# A minibinder at the helix and loops of a Bacteroidales protein

The target is a dinitrogenase iron-molybdenum cofactor biosynthesis domain-containing protein from Bacteroidales.

Target sequence: MIIAISIDKEDNLDQPVSENFGRSQWFCLYNTDTKIVRFIENIAGAAKQNAGIKTINFLLELNVDIVVSGRFGTIATVLLREKNIQIIIPQKTKILSEIINQLKNQKL

Starting minibinder, 94 residues: MSNFEIFLEYLEKINSADDDDDVYIQIYVRKDKDGSKTLIVIREVEDKKGKPRYEEYQIPVTEEVKKRLKELIEKYKGNPEAKLALKIIYKNMQ

This is the structural model for those sequences.
Amino acid sequence: MIIAISIDKEDNLDQPVSENFGRSQWFCLYNTDTKIVRFIENIAGAAKQNAGIKTINFLLELNVDIVVSGRFGTIATVLLREKNIQIIIPQKTKILSEIINQLKNQKL
Amino acid sequence: MSNFEIFLEYLEKINSADDDDDVYIQIYVRKDKDGSKTLIVIREVEDKKGKPRYEEYQIPVTEEVKKRLKELIEKYKGNPEAKLALKIIYKNMQ
Repeated sequence: MIIAISIDKEDNLDQPVSENFGRSQWFCLYNTDTKIVRFIENIAGAAKQNAGIKTINFLLELNVDIVVSGRFGTIATVLLREKNIQIIIPQKTKILSEIINQLKNQKL
Repeated sequence: MSNFEIFLEYLEKINSADDDDDVYIQIYVRKDKDGSKTLIVIREVEDKKGKPRYEEYQIPVTEEVKKRLKELIEKYKGNPEAKLALKIIYKNMQ
């Protein structure tokens, strides 16, 4: 599975998950099969309009199965569910490194 | 105000939003074990201390709910992505 984590800085494991799914500047991609973590710039996040929809299309091209963000817009949640992309909103731990460690220790 | 009128108010916010990230409402249709369907609306609200909390509203999917949503979709002339989201919600009611 490929898990995209919404973030705003390129290479800062101590940053919180972004509260802005569609306008997050970066995603941290975690591949659960290879255990590879990488950072990808979200070019769609700078769009003047419809950043959420454009971000969803970007994640679809990357074959993302699960997206983690602090908040999702209504249109985004409807479209993500329709495309069979799971949504996770972290409740207790919001720091990127802690989320990655939880994902590495869980067998999904 | 009924749970359905609350839902219609949220649809108006979707229709008027320039950016989806400004509307923090989750809407989906849940199929219940008895075969009936329920429209679930979850909105973020602020508690007395300013912390976010979530309120859930359940709306039984009745023929009236379906009809009113269909009429909204047919008259909708704004954001095409919002119209698509509404059509998906309607489809899942069937």

The site centres on a target helix carrying T74, I75, V78, R81 and E82. The R71–G73 loop leads into it, and the N20–R23 and K48–I53 segments lie nearby.

All structures and outcomes here come from computation, and none from measurement. Each mutant is built from and compared with the reference, the best design so far, which is initially the starting sequence.

## The target helix and its approach

Binder I27, in strand 1, rests against target T74. What does I27H do?

Result: The mutant ranks lower, and the model cannot place it with confidence. Histidine may be too polar for this spot, but there are no reliable contacts to check that against.

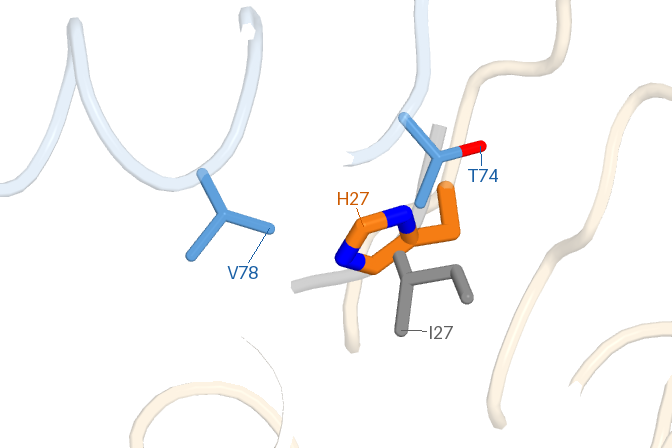
Binder change I27H near target T74 and V78, with the old side chain gray, the new one orange and target residues blue. These views use one predicted model apiece and draw its polar contacts as dashes; the text goes by what most predictions agree on, which may be fewer bonds.

Binder loop residue D20 touches target G73 and I75 and hydrogen-bonds to the backbone of T74, I75 and A76. How does D20W fare?

Result: It ranks about the same, so the reference stands. Tryptophan keeps only the contact with target I75. Aspartate generally suits the exposed backbone at the start of a helix, yet these bonds appear dispensable here.

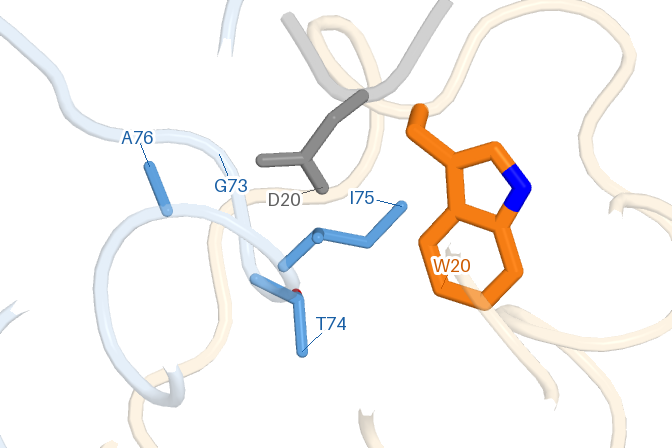
Binder change D20W beside target G73, T74, I75 and A76.

Binder L84, in helix 3, only grazes target L79. What follows from L84F?

Result: Predicted binding is essentially unchanged, and leucine stays. The larger ring does settle against target L79, but this nonpolar contact seems to add little.

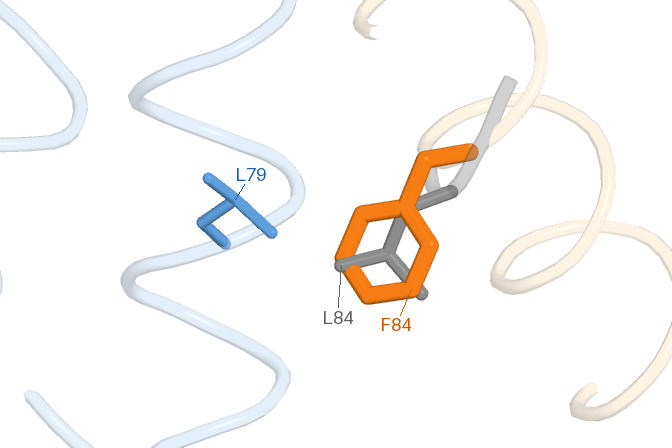
Binder change L84F beside target L79.

Binder Q26, in strand 1, makes glancing contact with target T74, T77, R81 and I89. Where does Q26S rank?

Result: It is level with the reference and is not kept. Serine hydrogen-bonds to target R81, and binder D21 meets target N20. Competition from water may limit the value of the new bond.

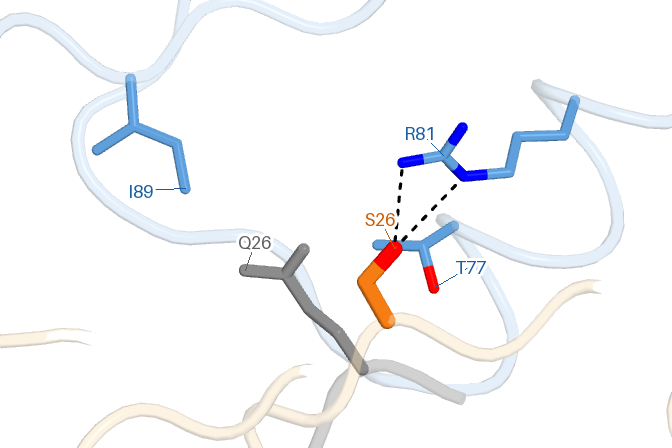
Binder change Q26S with target T77, R81 and I89.

What if that same loosely engaged glutamine is shortened by one carbon, in Q26N?

Result: The ranking again holds steady, and glutamine remains. Asparagine also hydrogen-bonds to target R81, while binder D19 packs against target R23. As with serine, a bond to the arginine seems insufficient to help.

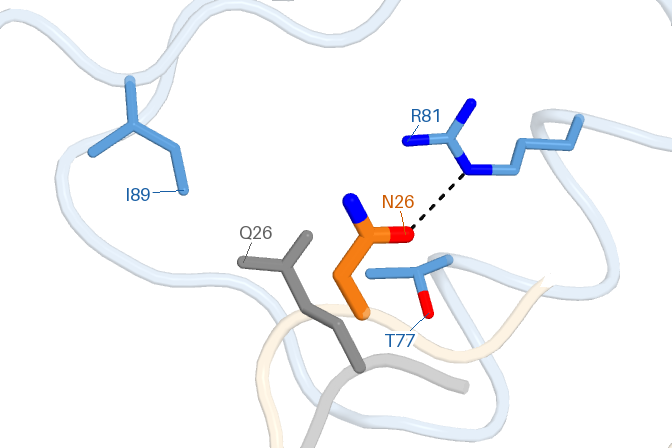
Binder change Q26N with target T77, R81 and I89.

## The acidic binder loop and the helix flanks

Binder loop residue D19 forms a salt bridge with target R23. What is the effect of D19W?

Result: The mutant performs comparably in silico and is set aside. Tryptophan trades the bridge for contact with target I75, and binder Y24 gains contact with target F72 and G73. Binder D20 loses its contact with target G73 and its bonds to the T74 and I75 backbone. The gains and losses may cancel.

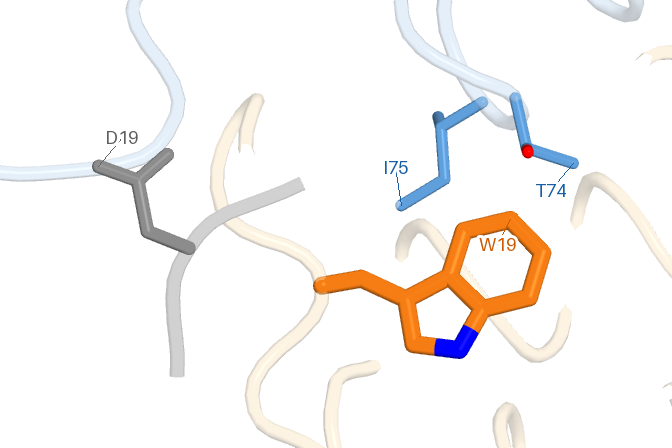
Binder change D19W near target T74 and I75, with the old binder overlaid on the new pose.

Binder A85, in helix 3, sits against target V78. How does A85L compare?

Result: By the model, it is about as likely to bind, so alanine stays. Leucine reaches target I75 as well as V78, binder I88 meets target L79, and binder D21 meets target N20. However, binder Y28 leaves target R81 and binder I89 leaves target V78, suggesting that the bulk merely redistributes contact.

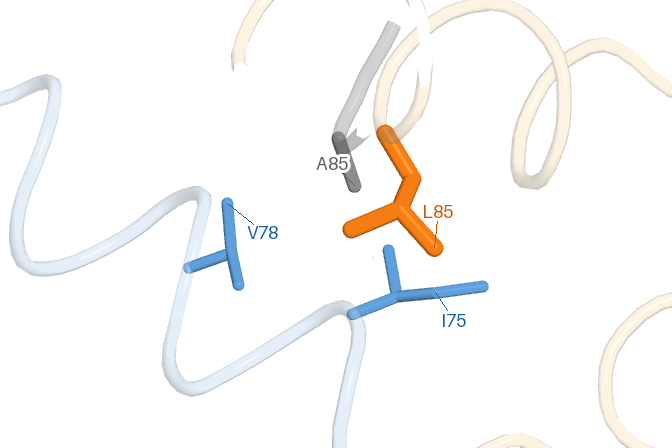
Binder change A85L beside target I75 and V78.

Binder Q26 lies just within reach of target T74, T77, R81 and I89. What happens with a negative charge there, in Q26E?

Result: The rank hardly moves, and the reference is retained. Glutamate lies against target T77 and forms a salt bridge with R81. Possibly offsetting this, binder D19 loses its bridge to target R23, and binder D20 loses its contact with target G73 and its bond to the T74 backbone.

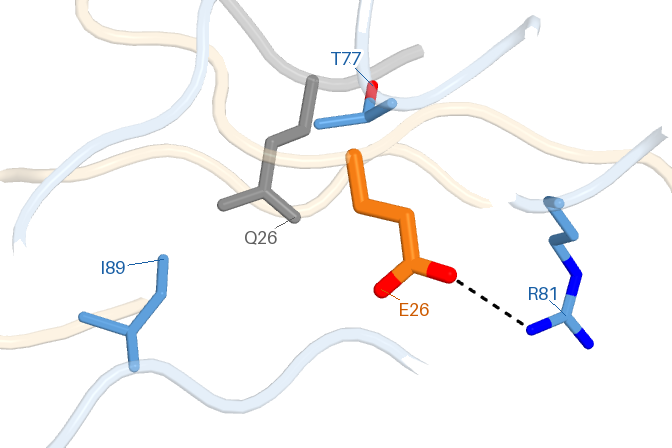
Binder change Q26E with target T77, R81 and I89.

Binder loop residue D21 skims target N20, F21, G22, R23 and G73. What does D21L do?

Result: It is predicted to bind about equally well and is not adopted. Leucine rests on target N20 and R23, polar residues that probably offer a hydrophobic side chain little reward.

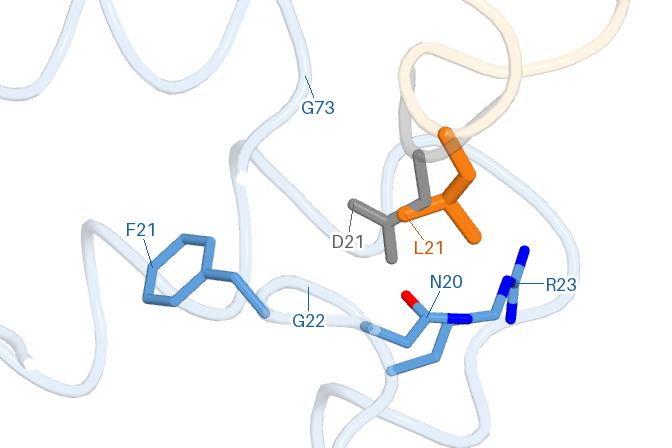
Binder change D21L with target N20, F21, G22, R23 and G73.

Binder D20 contacts target G73 and I75 and bonds to the T74–A76 backbone. How does trimming it, in D20A, turn out?

Result: There is no clear difference, and aspartate stays. Alanine touches only target I75. Binder D21 gains a hydrogen bond to the target G52 backbone, and binder Y24 meets target F72 and G73, so the surrounding loop may compensate.

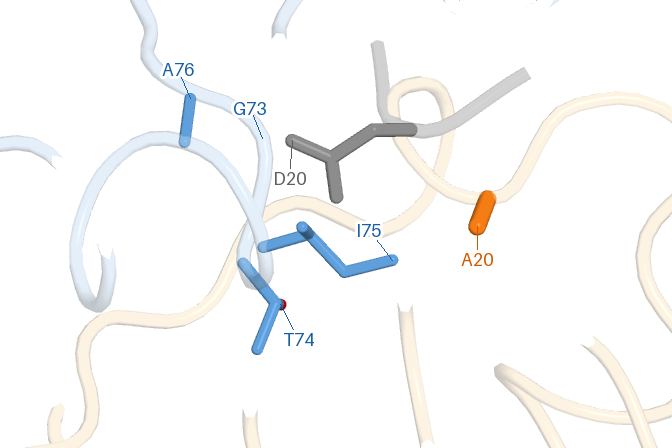
Binder change D20A beside target G73, T74, I75 and A76.

## Around target R71 to T74

Binder Y24, in the loop just before strand 1, leans on target R71. Where does Y24H rank?

Result: It ranks higher and becomes the reference. Histidine keeps the contact with target R71 and adds a hydrogen bond to it, while binder D21 meets target N20. An unprotonated ring nitrogen can accept a bond from arginine, which plausibly explains the gain.

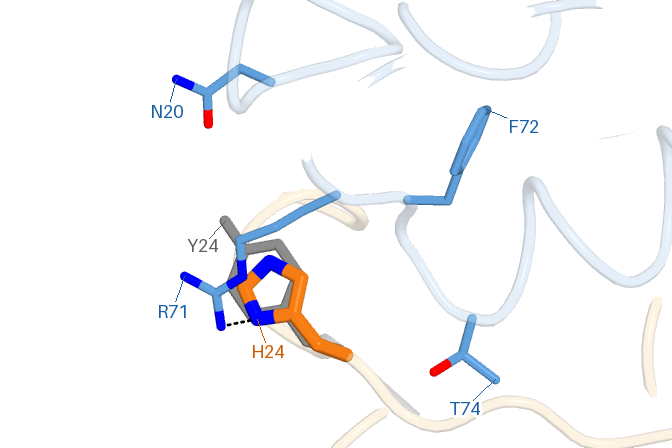
Binder change Y24H with target N20, R71, F72 and T74.

With H24 in place, binder I27 still lies against target T74. What comes of I27Q?

Result: This mutant underperforms in silico and is dropped. Glutamine contacts target V78 instead, and binder D21 loses hydrogen bonds to the backbone of target G22 and R23. Together with I27H, this suggests that position 27 prefers a nonpolar side chain.

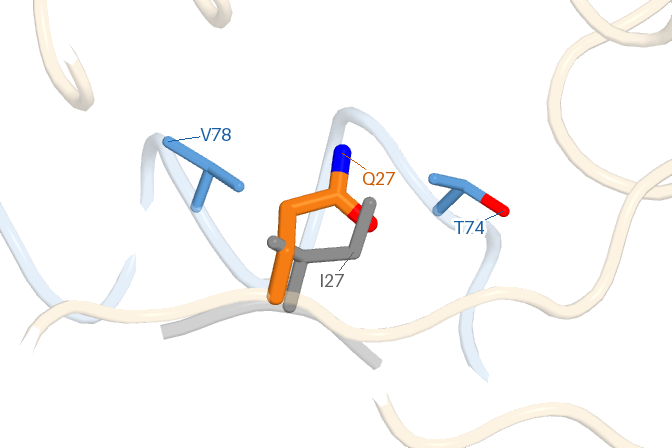
Binder change I27Q near target T74 and V78.

In this reference too, binder D20 touches target G73 and I75 and bonds to the T74–A76 backbone. How does D20L fare?

Result: It is far less likely to bind, by the model, which finds no dependable arrangement for the complex. Aspartate is retained. Lost hydrogen bonds or added bulk alone cannot explain this, since alanine and tryptophan are tolerated in the starting design. Leucine's shape or the presence of binder H24 might matter, but the contacts leave the cause open.

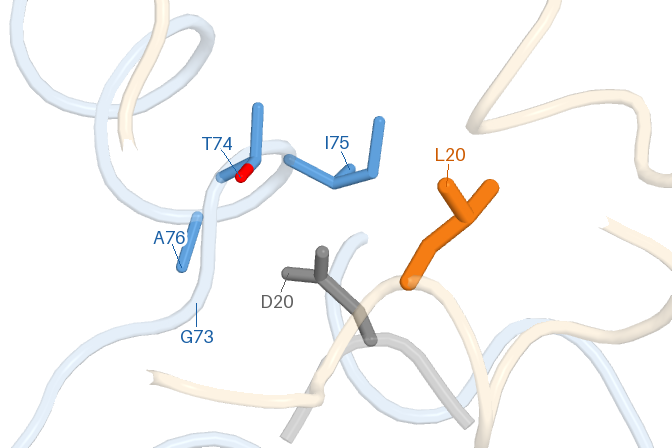
Binder change D20L beside target G73, T74, I75 and A76.

Binder I25, in strand 1, rests on target T74 and hydrogen-bonds to it through its own backbone. What is the effect of I25G?

Result: The mutant is predicted to bind far better, and G25 joins H24 in the reference. Glycine keeps the bond to target T74 and adds a backbone-to-backbone hydrogen bond with F72. Binder Y10, in helix 1, now touches and hydrogen-bonds to target T74. Removing the side chain probably lets the backbones approach and makes room for the tyrosine.

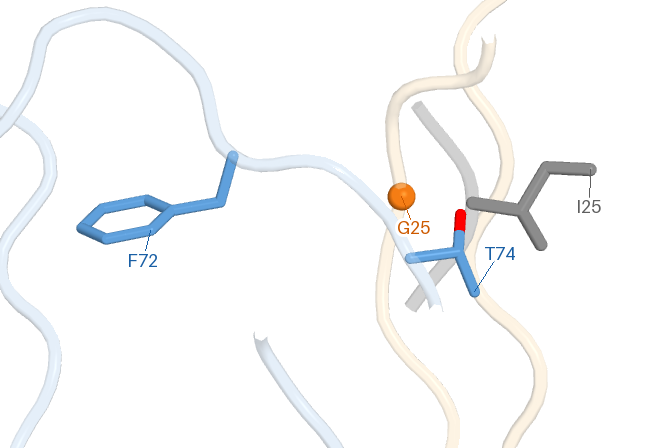
Binder change I25G beside target F72 and T74.

## The flanking target loops and the central helix

Binder D19 pairs with the positive charge of target R23. What does lengthening it, in D19E, do?

Result: The two designs rank alike, so aspartate remains. Glutamate preserves the salt bridge and also lies against target R23. Either acid appears able to span the gap.

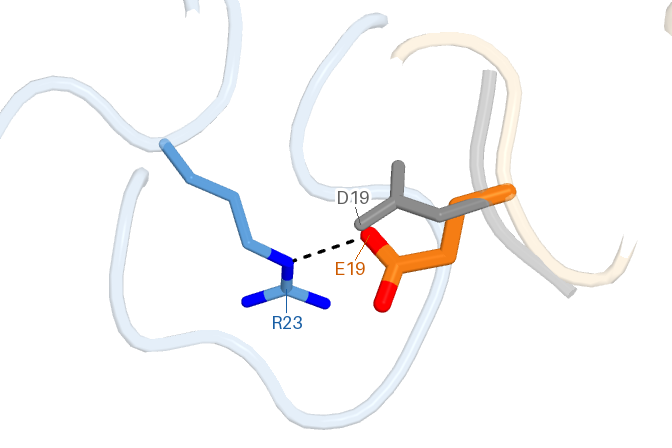
Binder change D19E beside target R23.

Binder E81, in helix 3, contacts target N50, I53 and I75. How does E81N compare?

Result: It outperforms the reference in silico and is carried forward. Asparagine hydrogen-bonds to target N50 and stays against I53, though no longer I75. The backbone of binder D18 now bonds to target Q49, while binder D19 touches target Q49 and bonds to the A51 backbone. A shorter, neutral side chain may let the acidic binder loop approach this segment.

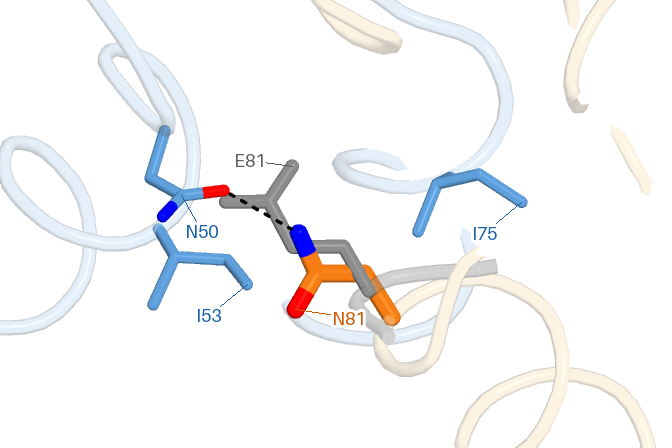
Binder change E81N with target N50, I53 and I75.

Binder G25 hydrogen-bonds through its backbone to target T74 and to the backbone of F72. What follows from G25L?

Result: The mutant ranks far lower, and glycine stays. Leucine rests on target T74, its backbone bonds to T74 and T77, and binder H24 bonds to the target F72 backbone. But position 25 loses its own pairing with target F72, binder Y10 loses its hold on target T74, and binder D18 loses its bond to target Q49. Like isoleucine, leucine seems to obstruct the close fit.

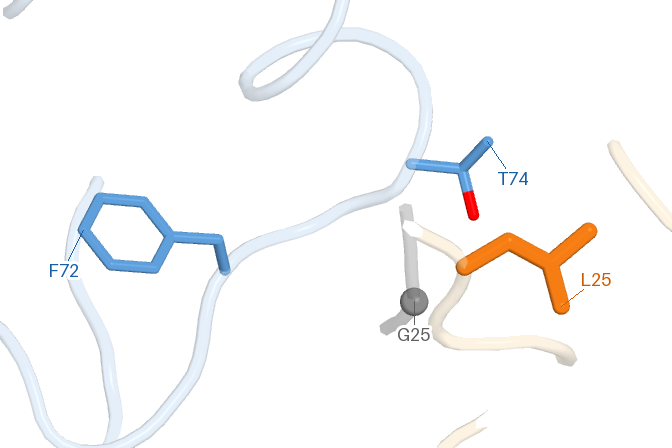
Binder change G25L beside target F72 and T74.

Binder A82, in helix 3, has only marginal contact with target I75. Where does A82G rank?

Result: It ranks about the same and is not kept. Glycine likewise just brushes target I75, so the methyl group probably contributes little to the interface.

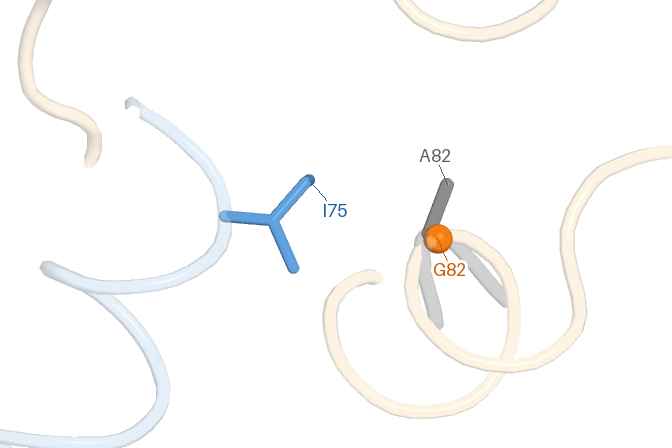
Binder change A82G near target I75.

## The whole interface

The best design carries Y24H, I25G and E81N. It ranks far higher than the start, and its interface is predicted with confidence.

Final sequence: MSNFEIFLEYLEKINSADDDDDVHGQIYVRKDKDGSKTLIVIREVEDKKGKPRYEEYQIPVTEEVKKRLKELIEKYKGNPNAKLALKIIYKNMQ

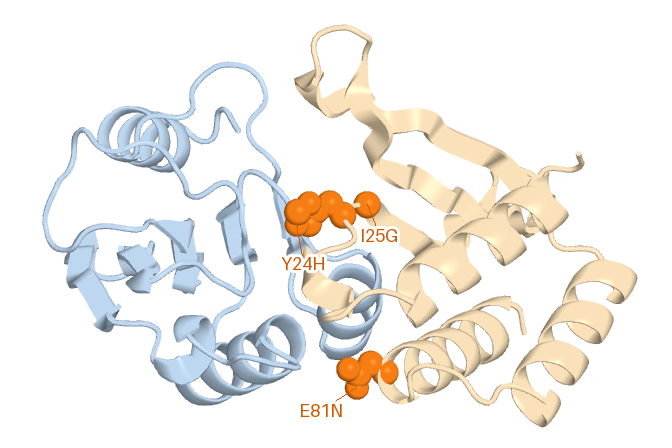
The final complex, with the target pale blue, the binder pale orange and the side chains that differ from the start as orange spheres.

The predictions favor a binder whose backbone runs close to target F72–T74. Binder V23 pairs with the backbone of target T74, and binder G25 with that of target F72, while binder Y10 hydrogen-bonds to the same threonine. On either side, they favor compact hydrogen-bonding side chains: histidine at binder position 24 for target R71, and asparagine at binder position 81 for target N50.

Along the target helix, the favored design covers T74, I75, V78 and L79 with nonpolar binder residues I14, I27, L84, A85, I88 and I89. Salt bridges surround this patch, linking binder D19 and D22 to target R23, binder E44 to target R71, and binder K91 to target E82. Many of these residues are never varied, so their individual worth is unknown.

The predictions argue against a bulky aliphatic side chain at binder position 25, a polar one at 27 and, at least alongside H24, leucine at 20. Extra bulk at 84 or 85, or a different polar group at 26, adds local contacts without improving predicted binding.